# Fitting a nanobody to the strands and loop of KLLA0F10857p

The surface this nanobody covers on KLLA0F10857p, a Kluyveromyces protein, consists mainly of beta strands and a neighbouring loop. Leucine, valine and proline offer nonpolar patches, with positively charged lysines and an arginine among them.

Target sequence: MSAKAAGKVENGVIKHTKESEADKRKNAGHSYRRKRGRRSKAEKSVPAEKATSLEITAKSSHNENAEKKFKLRNALKLQRKAEIDQLCHLAGSDIVMLRKGQYVTTYSLTFITTDQDQNQKKVKCVFNIPVDYPQSAIKLSKPKDCSSDDPLSRIVNNFNYKSKALLKDKQPLVIQLNYLVTNWNSLQSPEYINRDTVQKNLMSKLSD

Starting nanobody: EVQLVESGGGLVQAGGSLRLSCVASGITYDDNPLAWYRQPPGNERDWVATILDDYTLYADSVKGRFTVSRDNAKNTLYLQMNSLEPEDTATYYCWDKKSKIWGQGTLVTVSS

The predicted pose of the binder on its target:
């Protein structure tokens, strides 16, 4: 019997001649795409899959809340992966993963800036993407032995302040790192936060 | 051609210190991540520390106890290991990310 189902799984057709296939017809189809969808494959078994199946069959409205949280978490993981993939694609060899850790993934990024004297300088920074990004913001790291008076220390502090706002505005990683690159000089300023606050207040008034 | 040779391993009591060296030839230190890994007996290699220019990164299990550094004039990567514990027992390897070359390893044994 099931040999028929299993062994003959050649795919789902039934010939009953009465042709059943009649019934069948429909088997060949594939009409259930959705079903299959890859997502639906996630319902295989295993205790977890089995538990998921049992949850589906036993559900009511409180289970809907649990499923919403699971779907949100998966969507956020997919968003994180997509944004990192986009960043790595656009940056090419200028971005290098240094470590995939338990709480963050760490990268270096190399780019060119123009200083106040119009000289081009090649710079490198190291930044961390939390594993729960986009729930937590990315952060720059300071080099070892970086003094608090070093312009790089100010850039790190000011960008780490700004990255929270960029994330709240739902800016993707590429845009957040482009902000770092294009504002490298202004991020060195001890007055950065004050200027950013004034500009944010002005923009809020204009959009009202 | 890239060659990496580790040294400095040995037997040490728990709480003790060791300094490992990795002499490297044929590598460029600028813009080149260099790392220490370790392989405990019967287990896979675990990441310990990475140095890239003036940045250092550490596994959580060694933060505060281990320090990675380098001396470009001597072409040498160092791992200073303090407050050693028996679970630090492993063969320690240096690794050059650009060439993907490993050293031969140096054994560290920490006895209780």
């Amino acid at each position: 019997m099931s040999a028929k189902a299993a062994g003959k799984v050649e795919n789902g057709v039934i010939k009953h001649t009465k042709e059943s296939e009649a019934d069948k017809r429909k088997n060949a189809g594939h009409s259930y795409r959705r079903k299959r969808g890859r997502r639906s494959k996630a319902e295989k078994s295993v205790p977890a899959e089995k538990a998921t199946s049992l949850e589906i069959t036993a559900k009511s409205s409180h289970n809907e809340n649990a499923e919403k949280k699971f779907k949100l978490r998966n969507a956020l993981k997919l968003q994180r992966k997509a944004e990192i993939d986009q960043l790595c694609h656009l940056a090419g060899s200028d971005i290098v993963m240094l470590r995939k850790g338990q709480y963050v993934t760490t990268y270096s990024l190399t780019f060119i800036t123009t200083d106040q004297d119009q000289n081009q300088k090649k710079v490198k920074c190291v930044f961390n993407i939390p594993v729960d990004y986009p729930q937590s913001a990315i952060k720059l790291s300071k080099p070892k032995d970086c003094s608090s008076d070093d312009p790089l220390s100010r850039i790190v502090n000011n960008f780490n302040y700004k990255s929270k706002a960029l994330l709240k505005d739902k800016q993707p990683l590429v845009i957040q790192l482009n902000y770092l690159v294009t504002n490298w000089n202004s991020l060195q300023s001890p007055e950065y936060i004050n200027r950013d606050t004034v500009q944010k207040n002005l923009m809020s008034k204009l959009s009202d | 051609e890239v060659q990496l040779v580790e040294s400095g391993g040995g037997l040490v009591q728990a709480g003790g210190s060791l300094r490992l060296s990795c002499v490297a030839s044929g590598i460029t230190y600028d813009d080149n991540p260099l790392a220490w890994y370790r392989q405990p007996p019967g287990n896979e290699r675990d990441w310990v520390a990475t140095i890239l220019d003036d940045y250092t990164l550490y596994a959580d299990s060694v933060k505060g106890r281990f320090t990675v550094s380098r001396d470009n004039a001597k072409n040498t990567l160092y791992l200073q290991m303090n407050s050693l514990e028996p679970e630090d027992t492993a063969t320690y390897y240096c690794w050059d990310k650009k060439s993907k070359i490993w050293g031969q390893g140096t054994l560290v044994t920490v006895s209780s």

Residues are numbered sequentially along each chain, not by an antibody scheme. Every structure and effect described here is computed, and none comes from measurement.

At the start, the binder's Asp31 in CDR1 forms salt bridges with target Lys122 and Lys124. CDR2 spans the strands and the loop from target Ser141 to Lys144, while the binder's framework Trp47 rests on target Arg99. Each design is compared with the parent sequence, meaning the best one so far.

## 1. L52F

Swapping leucine for phenylalanine at CDR2 position 52 is predicted to stabilize the complex. The leucine lies against target Leu98 and Lys124, whereas the ring covers Ser108, Lys124 and Val126, and its broad face probably fits these strands better. The pose shifts, moving binder Lys97 from target Val96 to Leu98. Phe52 joins the parent sequence.

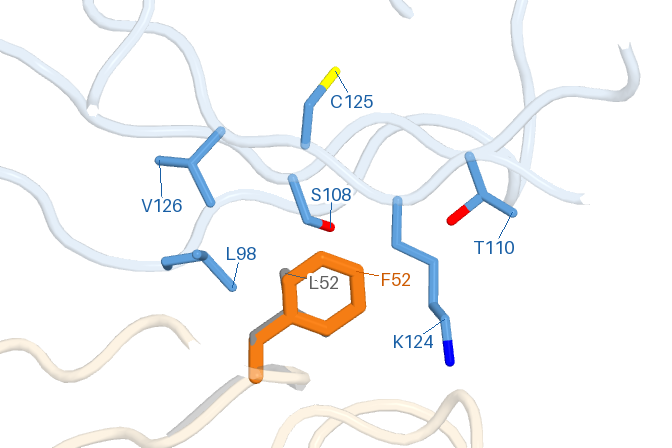
L52F near target Ser108, Lys124 and Val126, with the old binder laid onto the new pose, the old side chain gray, the new one orange and target residues blue. Throughout, dashed lines are the polar contacts of just the one model drawn; the text counts only contacts that most of the models share.

## 2. F52Y+D53K

This CDR2 pair is predicted to be severely damaging, and no reliable pose emerges. Binder Asp53 forms a salt bridge with target Lys124, so a lysine there would set like charges together. Tyrosine also adds a hydroxyl to a ring already resting on the strands. Either could be responsible, and neither is kept.

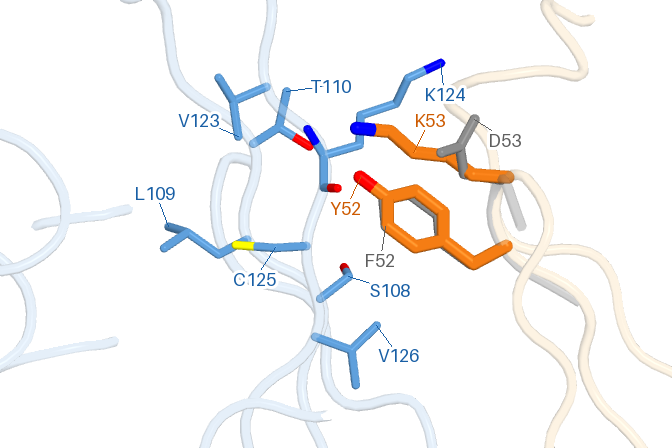
F52Y+D53K laid onto the parent's pose, near target Ser108, Lys124 and Val126.

## 3. P33R

In CDR1, P33R is predicted to destabilize the complex greatly. Proline sits on target Val96 and Leu98, a nonpolar patch suited to its compact ring. Arginine is long and charged and frees the backbone, which may be why the binder can no longer be placed with confidence. Proline stays.

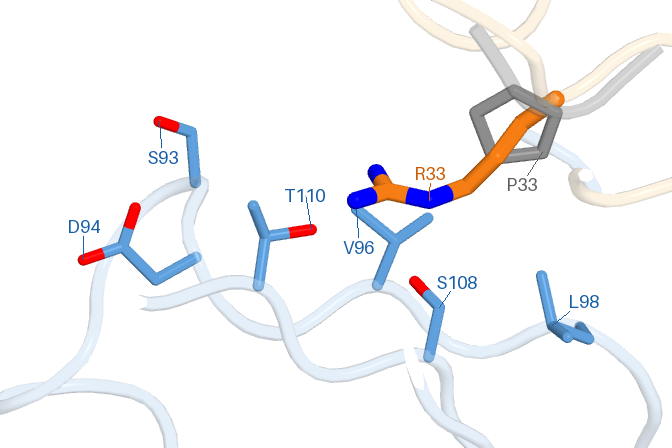
P33R laid onto the parent's pose, beside target Val96 and Leu98.

## 4. D54A+L57F

Together, these CDR2 swaps are predicted to be advantageous. Binder Asp54 makes a backbone-to-backbone hydrogen bond with target Lys144, while alanine instead nestles against Pro143. At position 57, phenylalanine keeps leucine's contacts with target Leu98 and Thr106 and adds Arg99.

In the shifted pose, binder Tyr55 gains a hydrogen bond to the backbone of target Ser141. A closer fit to the loop is a plausible explanation, though the credit cannot be divided here. Both swaps are carried forward.

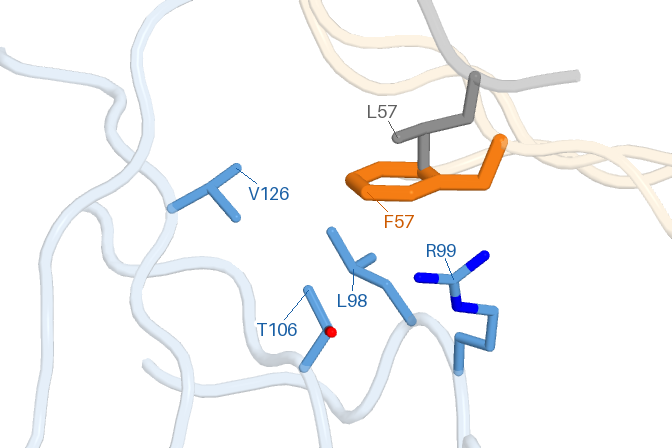
L57F with target Leu98, Arg99, Thr106 and Val126.

## 5. T50D+W95F

The complex is predicted to be stabilized by T50D in CDR2 combined with W95F in CDR3. Binder Thr50 leans on target Leu98, but aspartate only grazes Leu98 and Arg99. Neither aromatic residue at position 95 makes a lasting contact with the target.

As the binder resettles, its Asp31, Phe52 and Phe57 gain packing against target Lys124, Cys125 and Val126, respectively. Both rings lose contact with target Leu98, and binder Asp30 loses a backbone hydrogen bond to target Lys124. These exchanges do not clearly explain the gain. Both swaps enter the parent sequence.

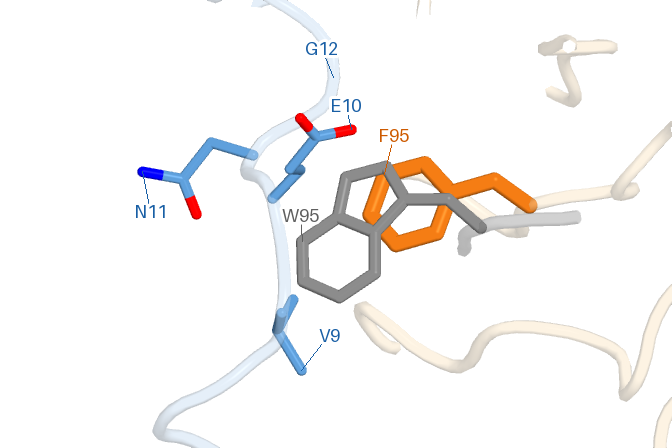
W95F with target Val9, Glu10, Asn11 and Gly12.

## 6. D50Y+Y55A

These two CDR2 swaps are predicted to be highly damaging and are dropped. Binder Tyr55 links target Cys125 and Val126 on the strand to Ser141, Lys142 and Pro143 in the loop, a distance alanine cannot span. Tyrosine at position 50 also adds bulk near target Leu98 and Arg99. With no dependable pose, lost packing and crowding both remain possible causes.

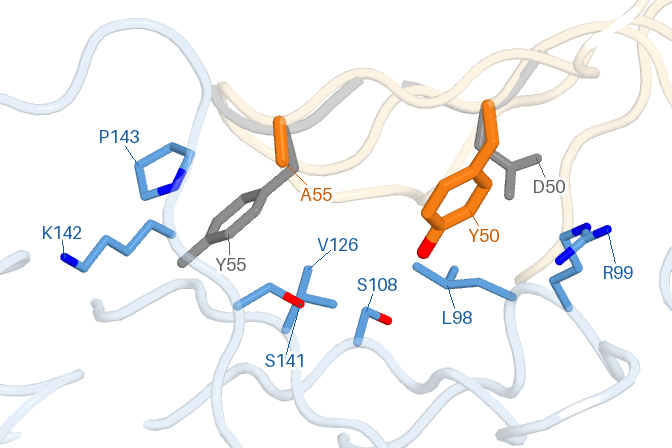
D50Y+Y55A laid onto the parent's pose, near target Leu98, Arg99, Val126 and Pro143.

## 7. F52L+Y55L

Placing leucine at both positions is predicted to destabilize the complex sharply, leaving its arrangement uncertain. The parent's two rings share target Cys125 and Val126. Leucine is nonpolar too, but has neither a flat face nor a hydroxyl, suggesting that hydrophobicity alone is insufficient at one or both sites. The rings stay.

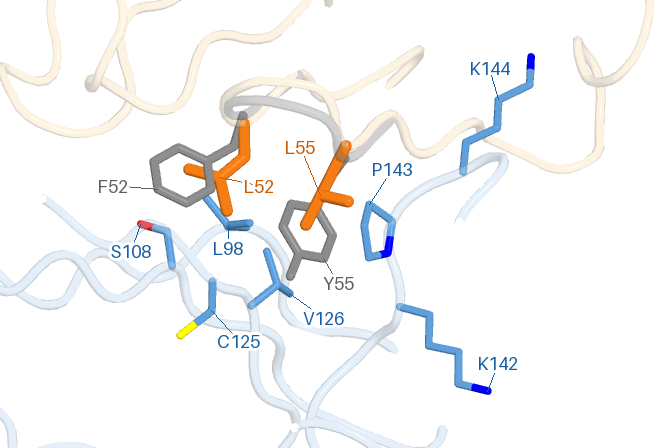
F52L+Y55L laid onto the parent's pose, near target Ser108, Cys125, Val126 and Pro143.

## 8. F52W+D53I

This combination is predicted to do heavy damage and is set aside. Tryptophan may be too large for the space binder Phe52 occupies by target Ser108 and Val126, and isoleucine cannot keep the salt bridge to target Lys124. There is no trustworthy pose in which to examine either idea.

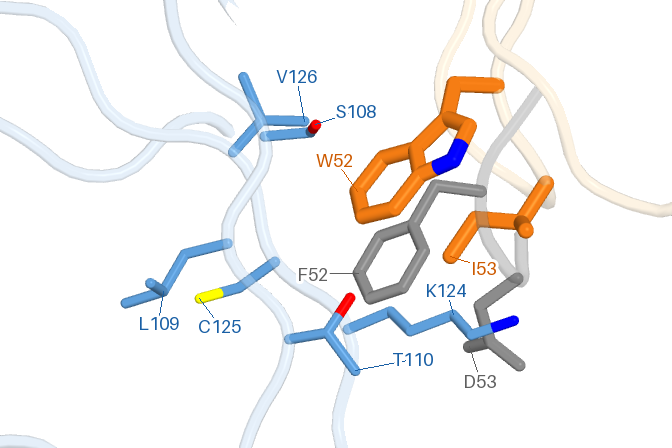
F52W+D53I with target Ser108, Thr110, Lys124 and Val126.

## 9. K97E

Reversing the charge at this CDR3 position is predicted to be damaging. The lysine lies along target Leu98 and hydrogen bonds to its backbone. Glutamate keeps the packing but loses the bond, plausibly because its side chain cannot act as a donor.

The shifted pose also separates binder Phe52 from target Cys125 and breaks the bond from binder Tyr55 to target Ser141. New contacts, including a backbone hydrogen bond from binder Asp30 to target Lys124, apparently do not compensate. Lysine is retained.

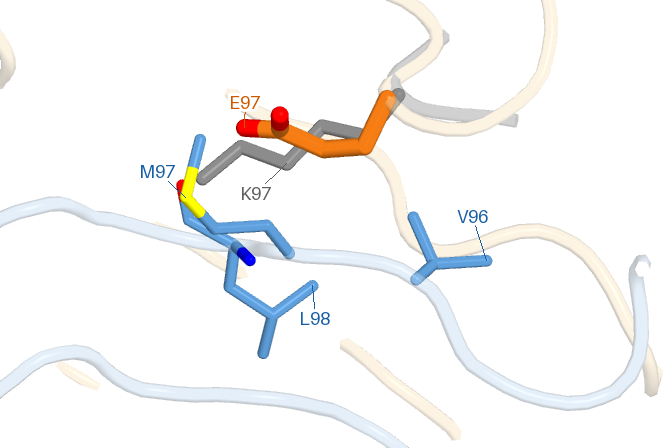
K97E beside target Val96, Met97 and Leu98, with the old binder laid onto the new pose.

## 10. D53W

On its own, D53W is predicted to destabilize the complex severely and yields no convincing pose. It replaces the small acid paired with target Lys124 by a large neutral ring. The lost charge, the added bulk or both could account for this, and the parent sequence keeps Asp53.

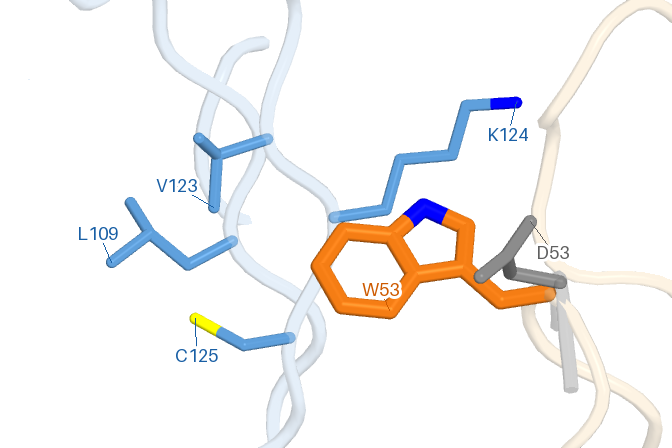
D53W laid onto the parent's pose, near target Val123, Lys124 and Cys125.

## 11. F52N

Asparagine at position 52 is predicted to be very damaging, and the binder finds no clear placement. A short polar amide is unlikely to replace the ring's coverage of target Ser108, Lys124, Cys125 and Val126. As a single swap, this points directly to the importance of binder Phe52, which stays.

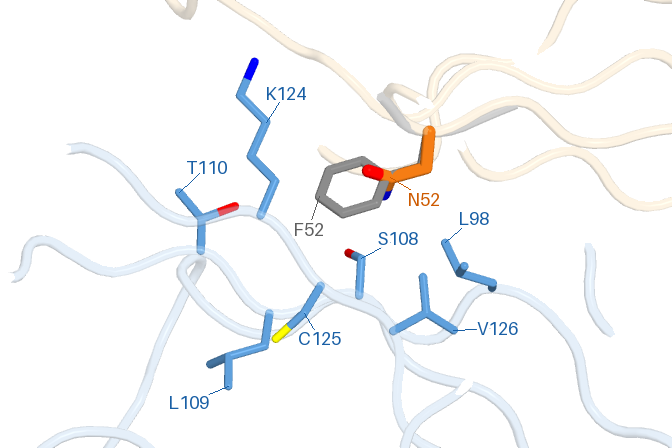
F52N laid onto the parent's pose, near target Ser108, Lys124, Cys125 and Val126.

## 12. D53H+A54D

A large destabilization is predicted for this pair, which is not kept. Histidine, mostly neutral, is a poor substitute for the acid facing target Lys124, and aspartate puts a charge where alanine touches target Pro143. Earlier designs accommodate binder Asp54, so suspicion falls more on histidine, but the pose is unresolved and the swaps are not separated.

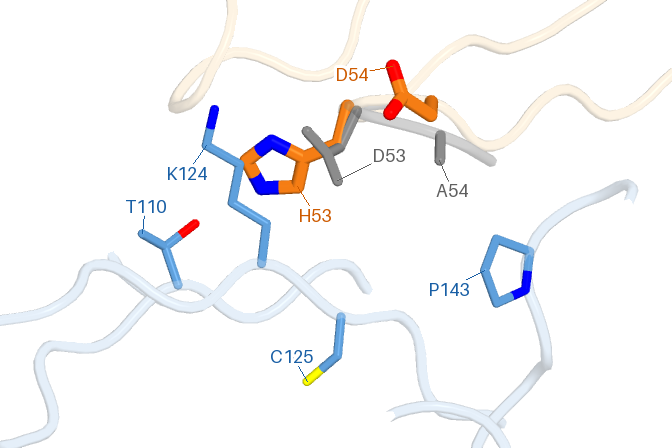
D53H+A54D laid onto the parent's pose, near target Lys124 and Pro143.

## 13. F57L

Returning position 57 to leucine is predicted to be tolerated, with essentially no change. Phenylalanine touches target Val126, while leucine, in a shifted pose, finds Leu98 and Thr106, so one packing arrangement seems to substitute for another. Binder Tyr55 loses its hydrogen bond to target Ser141, suggesting that this bond is dispensable here. The parent sequence keeps Phe57.

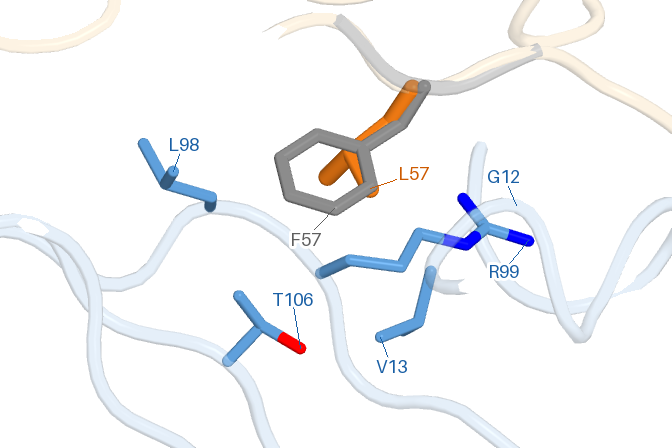
F57L near target Leu98, Arg99 and Thr106, with the old binder laid onto the new pose.

## 14. D30Y+F52H

Combining D30Y in CDR1 with F52H is predicted to be strongly damaging, with no credible pose. Binder Asp30 has no persistent target contact in the parent sequence, whereas Phe52 lies across the target's strands. The smaller, more polar histidine ring is therefore the likelier cause, although the tyrosine may contribute. Both are discarded.

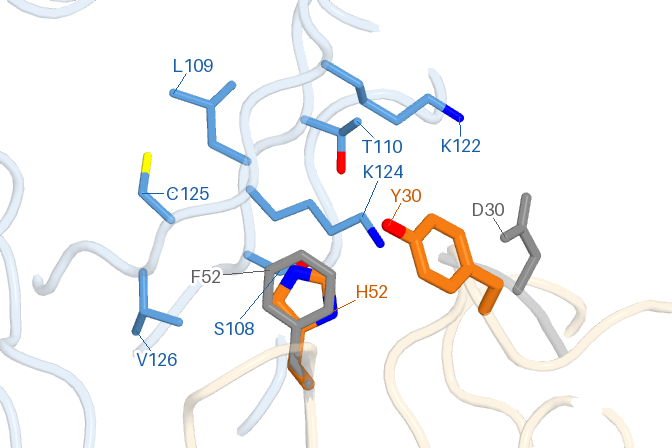
D30Y+F52H laid onto the parent's pose, near target Ser108, Lys122, Lys124 and Val126.

## 15. D53W+T56D

This CDR2 pair is predicted to be tolerated, finishing about level with the parent sequence. Tryptophan gives up the salt bridge but lies against target Lys124, Pro143 and the helix residue Leu152. Binder Thr56 only brushes target Lys144, whereas aspartate forms a salt bridge with it. The pose shifts, and binder Tyr55 gains a hydrogen bond to the backbone of target Val126.

Comparison with design 10 shows that T56D offsets the predicted cost of D53W, perhaps because a new charge pair holds CDR2 where the large ring can fit. With no net gain, neither swap is adopted.

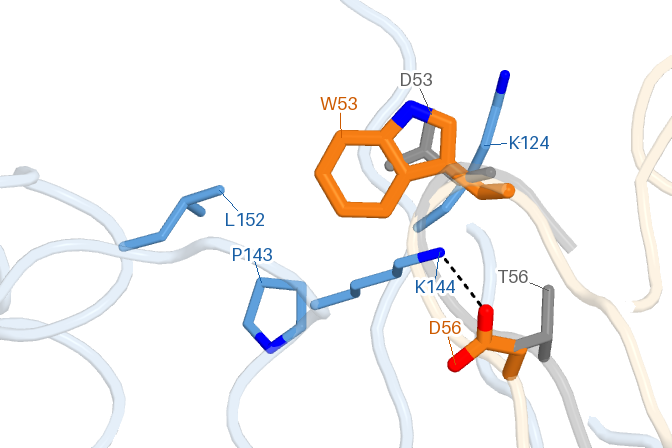
D53W+T56D with target Lys124, Pro143, Lys144 and Leu152.

## 16. D31E+Y55F

These two conservative swaps are predicted to destabilize the complex. Binder Asp31 pairs with both target Lys122 and Lys124, but the longer glutamate engages only Lys122 in the shifted pose. Phenylalanine keeps tyrosine's packing partners and loses the hydrogen bond to target Ser141. Design 13 sheds that bond without net cost, which hints that D31E matters more without proving it. Neither swap is kept.

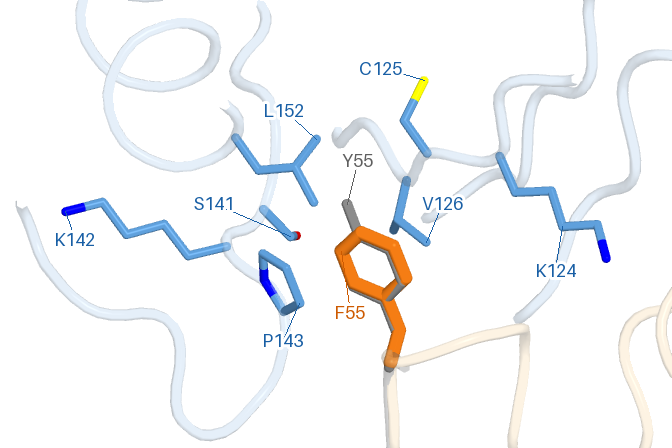
Y55F with target Cys125, Val126, Ser141, Lys142 and Pro143.

## The resulting design and what the target favors

Design 5 is the best overall, carrying T50D+L52F+D54A+L57F+W95F. It is predicted to be far more favorable than the starting nanobody, though confidence in its modelled interface is only moderate.

Final sequence: EVQLVESGGGLVQAGGSLRLSCVASGITYDDNPLAWYRQPPGNERDWVADIFDAYTFYADSVKGRFTVSRDNAKNTLYLQMNSLEPEDTATYYCFDKKSKIWGQGTLVTVSS

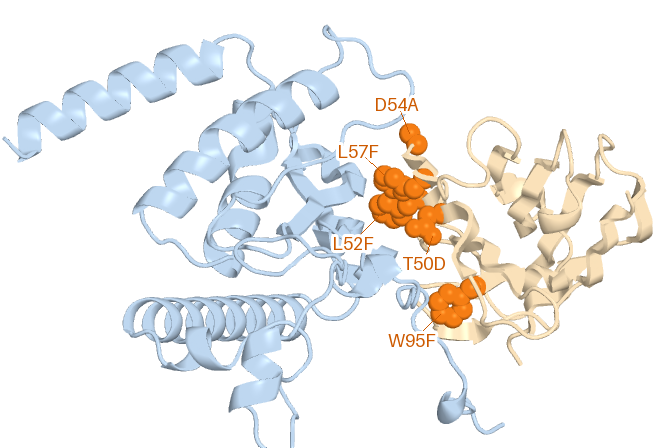
The whole final complex, with the target pale blue, the binder pale orange and side chains that differ from the start as orange spheres.

The predictions favor an aromatic centre in CDR2, with binder Phe52 on the strands around target Ser108 and Val126, and binder Tyr55 reaching from strand to loop. Beside it they favor acids facing the target's lysines: Asp31 for target Lys122 and Lys124, and Asp53 for target Lys124. Binder Trp53 is a comparable alternative when accompanied by Asp56, which pairs with target Lys144.

Over target Val96 and Leu98, the preferred binder residues are a compact Pro33 and a hydrogen-bonding Lys97, with the binder's own Lys98 lying against target Ser93 and Val96. Position 57 accepts leucine or phenylalanine, while the binder's Ala54, Asp50 and Phe95 are supported only as parts of paired swaps.

The predictions argue against a small polar residue at binder position 52, arginine at 33, glutamate at 97, and removing the acid at 53 without compensation. Other rings at 52 and replacements for Tyr55 also fare poorly, although each appears only alongside a second swap.